The target is a STAS domain-containing protein from Janibacter.

Target sequence: MTALTPVGGVGATRVRVHVPFDLRHSADLRQGFVTAIREGSELLVDISDSTVVDQVGFATLVGAHARAARAGRRLRFTGADERTTRLLRRAGLVRLLEDAPAPSRLRPSLAV

Starting nanobody, numbered sequentially along the chain: EVQLLESGGGEVQPGGSLRLSCAASGFTFSNYLMSWYRQAPGKQREWVSVITPGGDTGYAESVKGRFTISRDNAKNTLYLQMSSLRAEDTAVYYCAKWDFGPIRGDFELDIYWGQGTLVTVKP

Backbone model:
């Protein structure tokens, strides 16, 4: 199974992620991002069928954006679920999303 | 116990450079994402930069091209090389360790902070 596959689009390279962001899939994800980053000037990564499952997966997601930026390429994520969006917001990284869902203010300290 | 100790802050003229260090202990440093945040007076703490265990780096747009994050896993030390400093870079800079832990059947990102080091860019 290929972790990333191209999705057609005018003016931007777009790929879809088919596996979770986790330890098991991290090597395949990293290789897929290396390949995709080389092939485009902008990369839109659709993660609507995926989610962040563990620390290694989160590192892989953040690392993909970091790798693209080092190569002079713009990489953005679209279709993030609520969990992935919440993790990015807590890290101060919502800018990695092209069209983030409406911000959720997680305020658990008011549990009554 | 996780400990993060920042150093290297100080006063600098606009256009100047500083190198921040963060000595880490109490965890296997090489396994974790490490990051820098900053908090200017009266503002919320904001993300500045991240480095992965594999050495990939990311930057906030406001510092890209001027700041360089790096790590020395043998010394358990995180660095931030800052150059072309501007008045708006004045802030307390924090070393941060990202970690994951479960909360009520869903995992959360926990952030462990250092004490911070003050960087002041003079007018």
């Amino acid at each position: 199974m290929t972790a990333l596959t191209p999705v057609g689009g005018v003016g931007a390279t777009r790929v879809r992620v088919h596996v979770p962001f986790d330890l098991r899939h991290s090597a395949d994800l990293r290789q897929g991002f290396v390949t995709a980053i080389r092939e485009g000037s902008e990369l839109l990564v659709d993660i609507s069928d995926s989610t962040v499952v563990d620390q290694v997966g989160f590192a892989t997601l953040v690392g993909a954006h970091a790798r693209a930026a080092r190569a002079g390429r713009r990489l953005r994520f679209t279709g993030a679920d609520e969990r992935t969006t919440r993790l990015l917001r807590r890290a101060g990284l919502v800018r990695l999303l092209e069209d983030a869902p409406a911000p959720s203010r997680l305020r658990p300290s008011l549990a009554v | 116990e996780v400990q993060l100790l920042e150093s290297g802050g100080g006063e600098v003229q606009p256009g100047g450079s500083l190198r921040l260090s963060c000595a880490a202990s109490g965890f296997t440093f090489s396994n974790y994402l490490m990051s820098w945040y900053r908090q200017a007076p009266g503002k919320q703490r904001e993300w500045v930069s991240v480095i992965t265990p594999g050495g990939d780096t990311g930057y906030a747009e406001s510092v890209k091209g001027r700041f360089t994050i790096s790590r020395d896993n043998a010394k358990n030390t995180l660095y931030l090389q800052m150059s072309s400093l501007r008045a708006e870079d004045t802030a307390v800079y924090y070393c941060a360790k990202w970690d994951f832990g479960p909360i009520r059947g869903d995992f959360e990102l926990d952030i462990y902070w250092g004490q911070g080091t003050l960087v002041t860019v003079k007018p």

All structures and binding outcomes here are computed predictions, and none has been measured experimentally.

The first mutant, G58->I in the binder's CDR2, is predicted to improve binding greatly. Glycine only grazes target A66, whereas isoleucine lies against the target's helical residues V62, H65, A66, L93 and L96. Covering this largely nonpolar patch probably explains the gain, although the binder also shifts on the target. This mutant becomes the baseline.

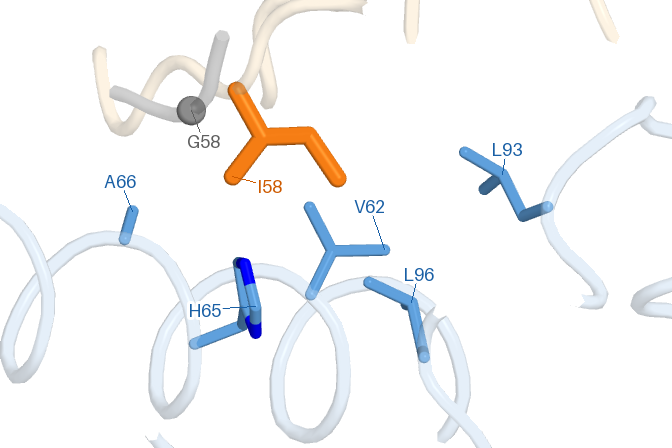
G58->I is shown with the old residue in gray, the new one in orange, and target V62, H65, A66, L93 and L96 in blue. In every panel, a dashed line is a polar contact in that particular model; a bond that most other predictions lack is treated as absent in the text.

In CDR3, F100->S is predicted to impair binding. The phenylalanine ring rests against target Q55 and F58, but serine holds no lasting contact, and the binder moves. A small polar group seems unable to replace the ring's surface. F100 stays.

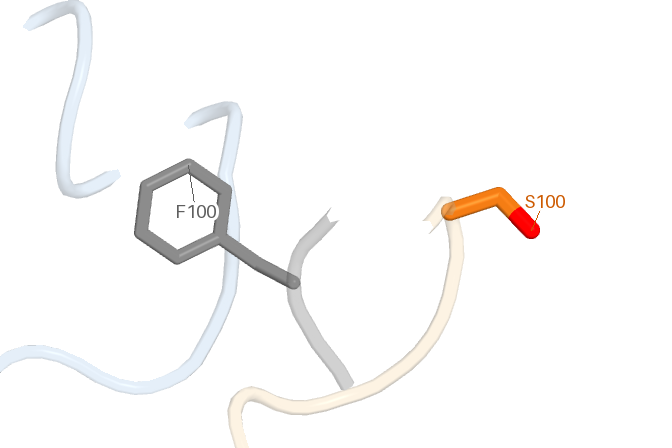
F100->S is shown with the old binder overlaid on the new pose.

Shortening a CDR1 side chain with L33->V is predicted to impair binding severely. Leucine touches target Q55 and A59, while valine reaches only A59. Both are hydrophobic, so length or branching is the likely issue. The edit is dropped.

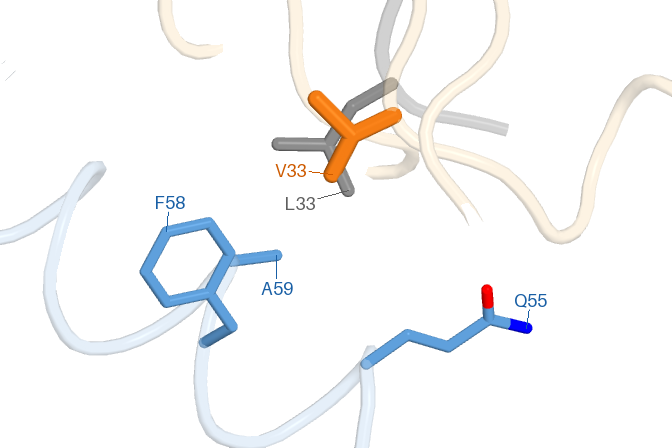
L33->V appears beside target Q55, F58 and A59.

W98->F, in CDR3, leaves predicted binding about the same. Tryptophan meets target F58, A91 and L93. Phenylalanine keeps only A91 of these, but its backbone hydrogen-bonds to target Q55, and binder L33 and V50 pick up target F58 and L93, respectively. These changes may offset the smaller ring. The baseline retains W98.

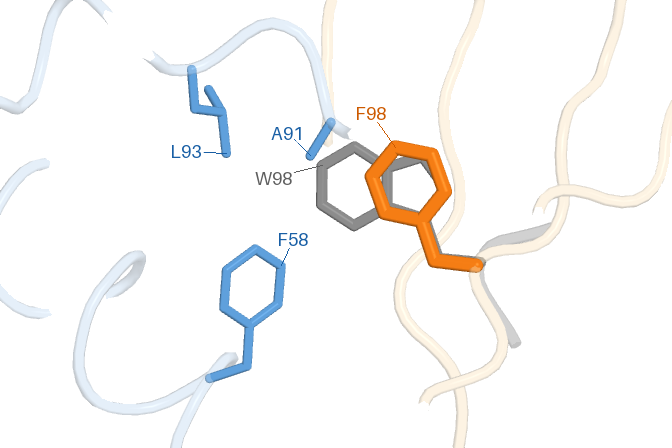
Target F58, A91 and L93 are drawn around W98->F.

With F107->G in CDR3, the prediction is impaired binding. Phenylalanine sits against target V53, D54, R83 and L87, with a backbone hydrogen bond to target R86. Glycine maintains none of this, and the binder repositions. Lost bulk and a floppier loop could both contribute, and the edit is not kept.

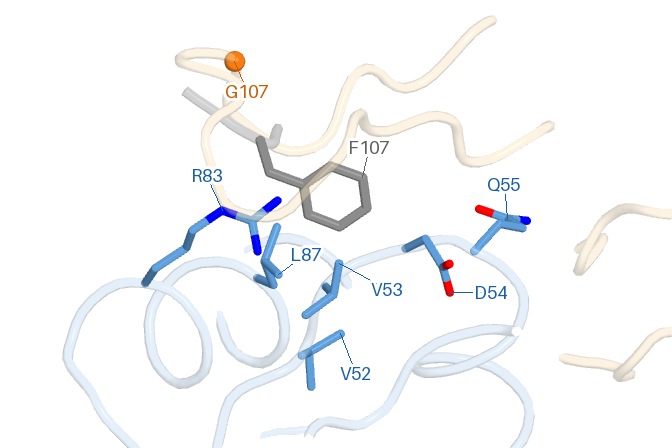
F107->G is shown near target V53, D54, R83 and L87.

Together, the CDR3 edits F100->S and E108->H are predicted to impair binding greatly. Serine merely brushes target D54 and Q55, giving up the ring's hold on Q55 and F58, and histidine loses glutamate's salt bridge to target R86. Since F100->S alone costs less, E108->H probably adds to the damage. Neither is carried forward.

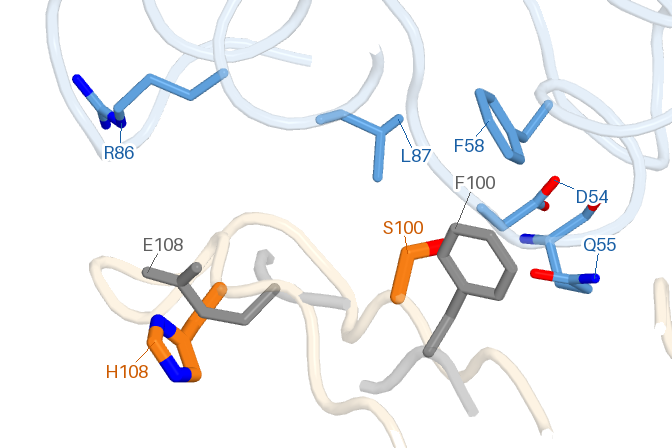
F100->S and E108->H appear with target D54, Q55, F58, R86 and L87.

I103->P, also in CDR3, is predicted to impair binding. Isoleucine has no stable target contact and proline only skims target R83, so the local contacts explain little. Proline may constrain the loop unfavorably, as nearby binder D106 loses its salt bridge to target R86. I103 remains.

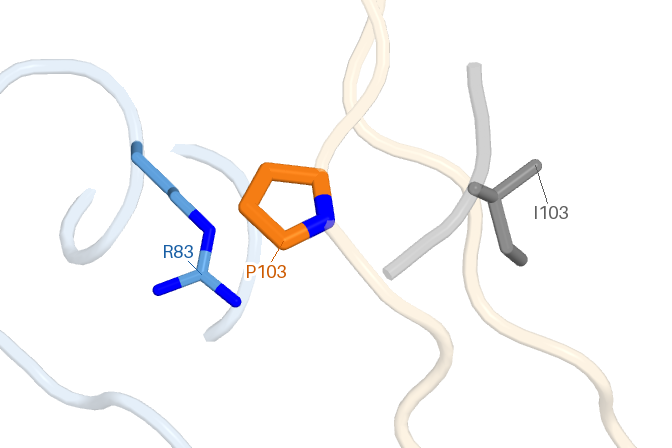
I103->P is shown near target R83, with the old binder overlaid on the new pose.

The CDR3 edit F107->L is predicted to improve binding. Leucine preserves the contacts with target V53, R83 and L87 and the backbone hydrogen bond to R86, while trading target D54 for V52. Given the glycine result, this site appears to need hydrophobic bulk, and leucine may fit it better than a flat ring. This mutant is the new baseline.

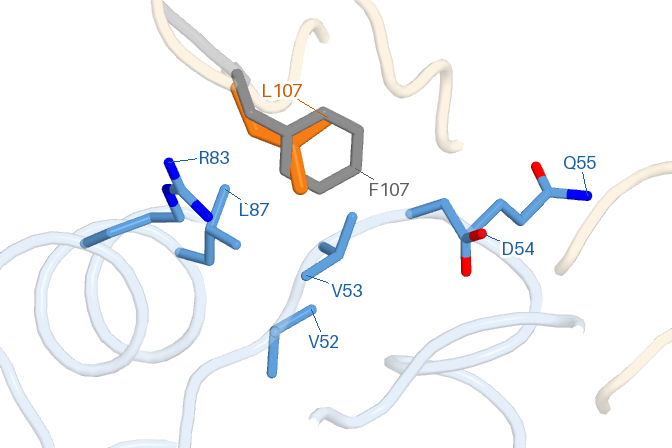
F107->L is drawn among target V52, V53, D54, R83 and L87.

Back in CDR2, I58->S is predicted to impair binding sharply. Serine hydrogen-bonds to target H65 and still meets A66, but lacks isoleucine's contacts with target V62 and L96. The new bond apparently cannot repay the lost nonpolar burial, and I58 stays.

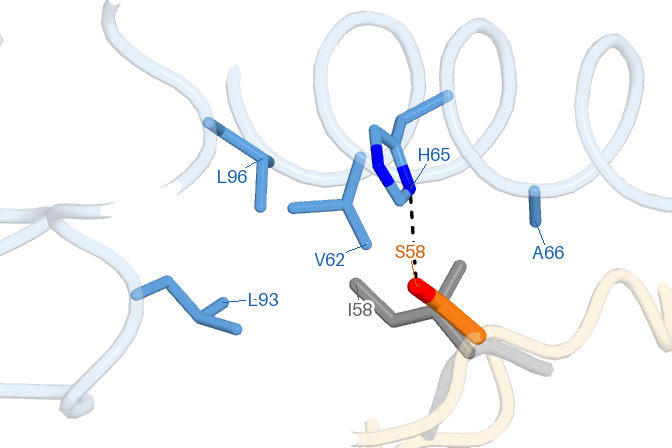
I58->S faces target V62, H65, A66, L93 and L96.

Pairing I58->T in CDR2 with F100->L in CDR3 is predicted to impair binding. Threonine keeps target A66 but loses V62, H65 and L96. Leucine retains phenylalanine's contacts with target Q55, F58 and L87, adding D54 and a backbone hydrogen bond to Q55. The contacts suggest threonine is the costlier edit, but neither is tested alone. Both are dropped.

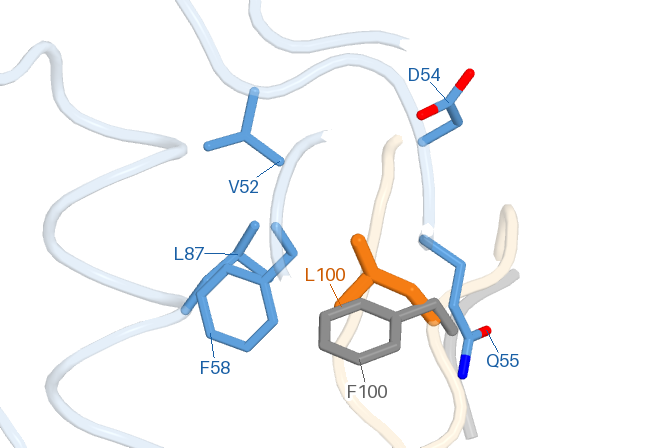
F100->L is shown with target V52, D54, Q55, F58 and L87.

For I58->N in CDR2, predicted binding is strongly impaired. Asparagine hydrogen-bonds to target H65 and R95 and touches A66, yet leaves target V62 and L96 behind. Polar groups must shed water to bond at an interface, so the net return is probably small. The baseline is unchanged.

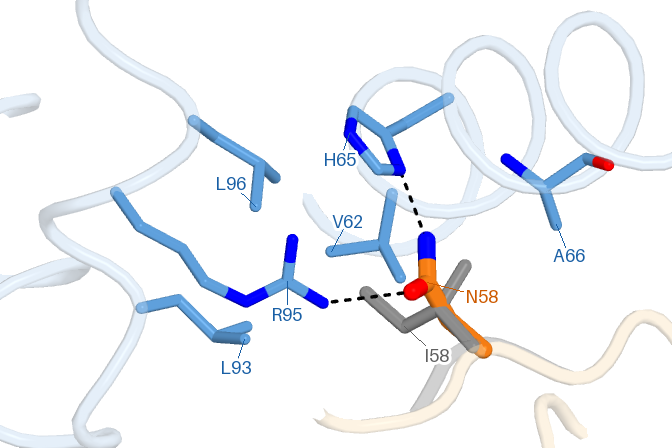
I58->N appears beside target V62, H65, A66, R95 and L96.

E108->D in CDR3 is predicted to impair binding greatly. Aspartate has glutamate's charge but is a methylene shorter. It loses the salt bridge to target R86 and only grazes R90. The binder also shifts, and its D106 parts from target R83. Reach seems to matter as well as charge, and E108 is retained.

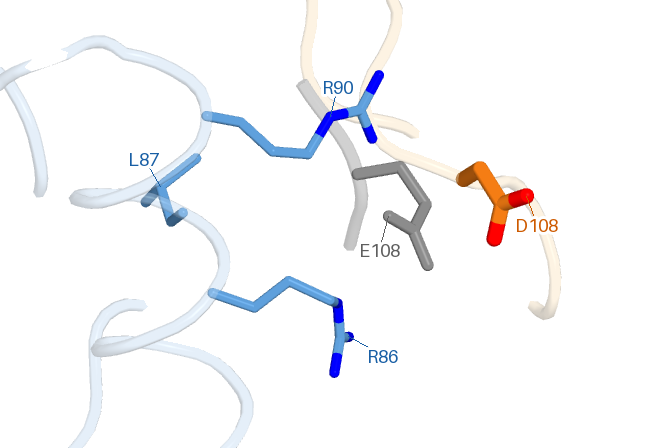
E108->D is drawn with target R86, L87 and R90.

Enlarging a CDR3 residue with I111->W is predicted to impair binding severely. Either side chain lies against target R90, so that contact does not explain the result. The binder moves, however, separating its I58 from target L96 and its W98 from target L93. The bulky ring may disturb the fit elsewhere. The edit is discarded.

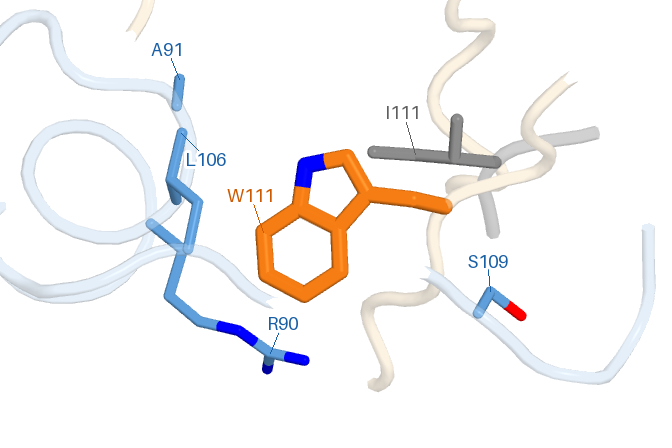
I111->W is shown near target R90, A91, L106 and S109.

A charge in CDR2, from I58->E, is predicted to impair binding greatly. Glutamate forms a salt bridge with target R95 and hydrogen bonds to target H65 and the A66 backbone. Like serine, threonine and asparagine, though, it misses target V62 and L96, which supports the idea that nonpolar coverage matters most here. The baseline keeps isoleucine.

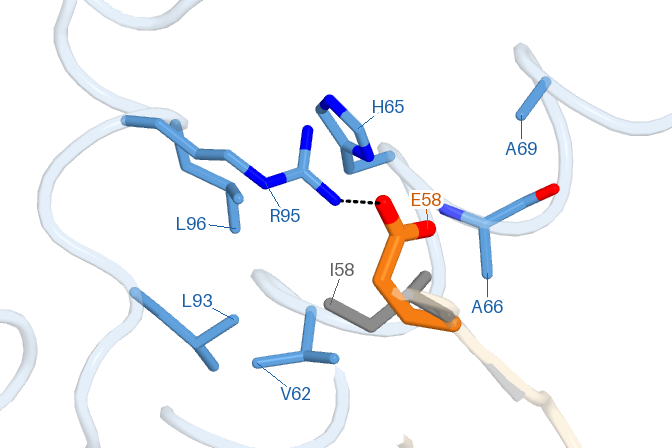
Target V62, H65, A66, R95 and L96 are drawn around I58->E.

Removing a CDR1 side chain with L33->G is predicted to impair binding heavily. Leucine's contacts with target Q55 and A59 vanish, and binder T52 also loses target A59. Together with the valine result, this suggests a need for leucine's reach. L33 stays.

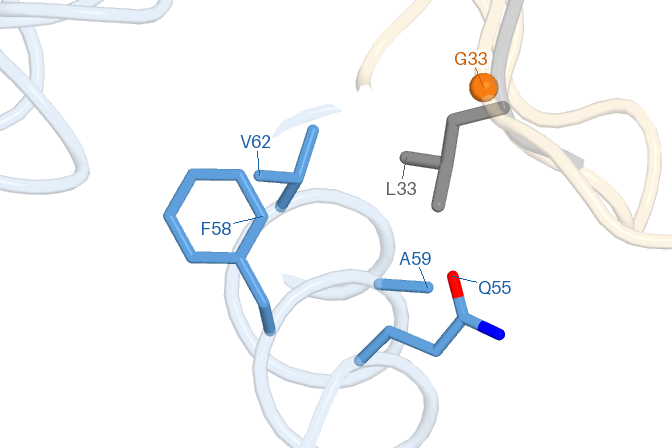
L33->G appears with target Q55, F58, A59 and V62.

W98->I in CDR3 is predicted to impair binding. Isoleucine makes a backbone hydrogen bond to target Q55 but gives up tryptophan's contacts with target F58, A91 and L93. Phenylalanine still reaches A91 and is tolerated, so an aromatic ring probably spans this space better. The edit is not adopted.

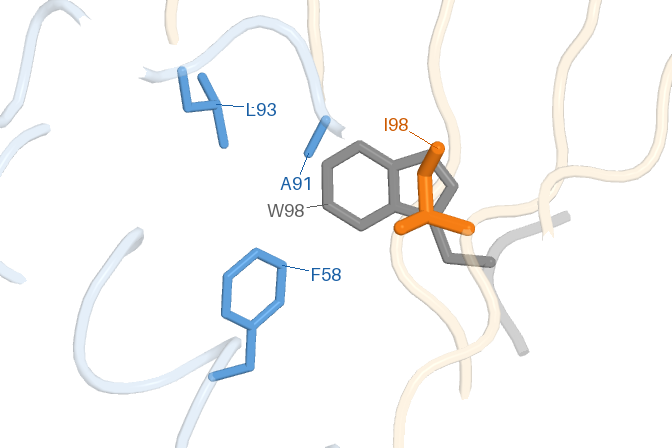
W98->I is shown beside target F58, A91 and L93.

Combining T57->S in CDR2 with P102->Y in CDR3 is predicted to improve binding. Serine, like threonine, only brushes target A66. Tyrosine hydrogen-bonds to the backbone of target loop residue V53, whereas proline has no lasting contact. That bond is a plausible source of the gain, but no mutant separates the edits. Both join the baseline.

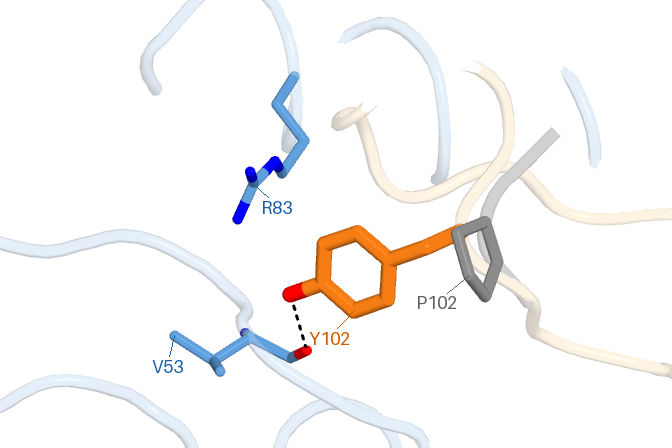
P102->Y is drawn with target V53 and R83.

The best design overall carries T57->S, G58->I, P102->Y and F107->L, and is predicted to bind far better than the start, with a confidently modelled interface.

Final sequence: EVQLLESGGGEVQPGGSLRLSCAASGFTFSNYLMSWYRQAPGKQREWVSVITPGGDSIYAESVKGRFTISRDNAKNTLYLQMSSLRAEDTAVYYCAKWDFGYIRGDLELDIYWGQGTLVTVKP

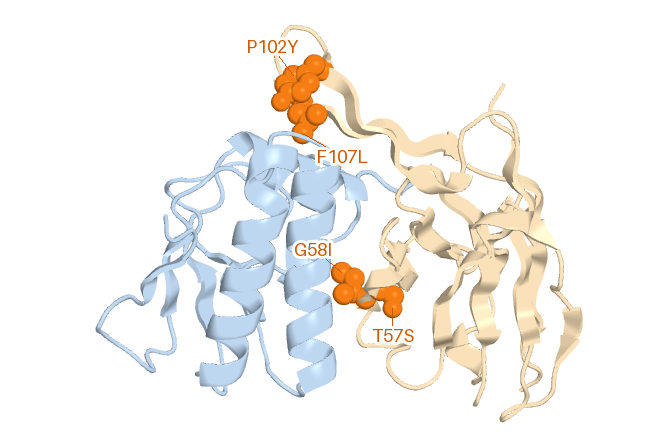
The final complex shows the target in pale blue and the binder in pale orange, with side chains that differ from the start as orange spheres.

For this target, the predictions favor well-fitted hydrophobic side chains. Binder position 58 does best with isoleucine against target V62, H65, A66 and L96, and position 33 with leucine reaching target Q55 and A59. In CDR3, they favor an aromatic residue at 98 near target A91, phenylalanine over serine at 100 against target Q55 and F58, and leucine at 107 between target V52, V53, R83 and L87.

The target's R83, R86 and R90 are met by the binder's acidic D106, E108 and D110. Of these, only position 108 is varied, and it favors glutamate. Binder S57 and Y102 are favored as a pair.

The predictions argue against polar or charged residues at binder position 58, even when they gain hydrogen bonds, and against shorter side chains at 33 or 108. They also disfavor isoleucine at 98, proline at 103, glycine at 107 and tryptophan at 111.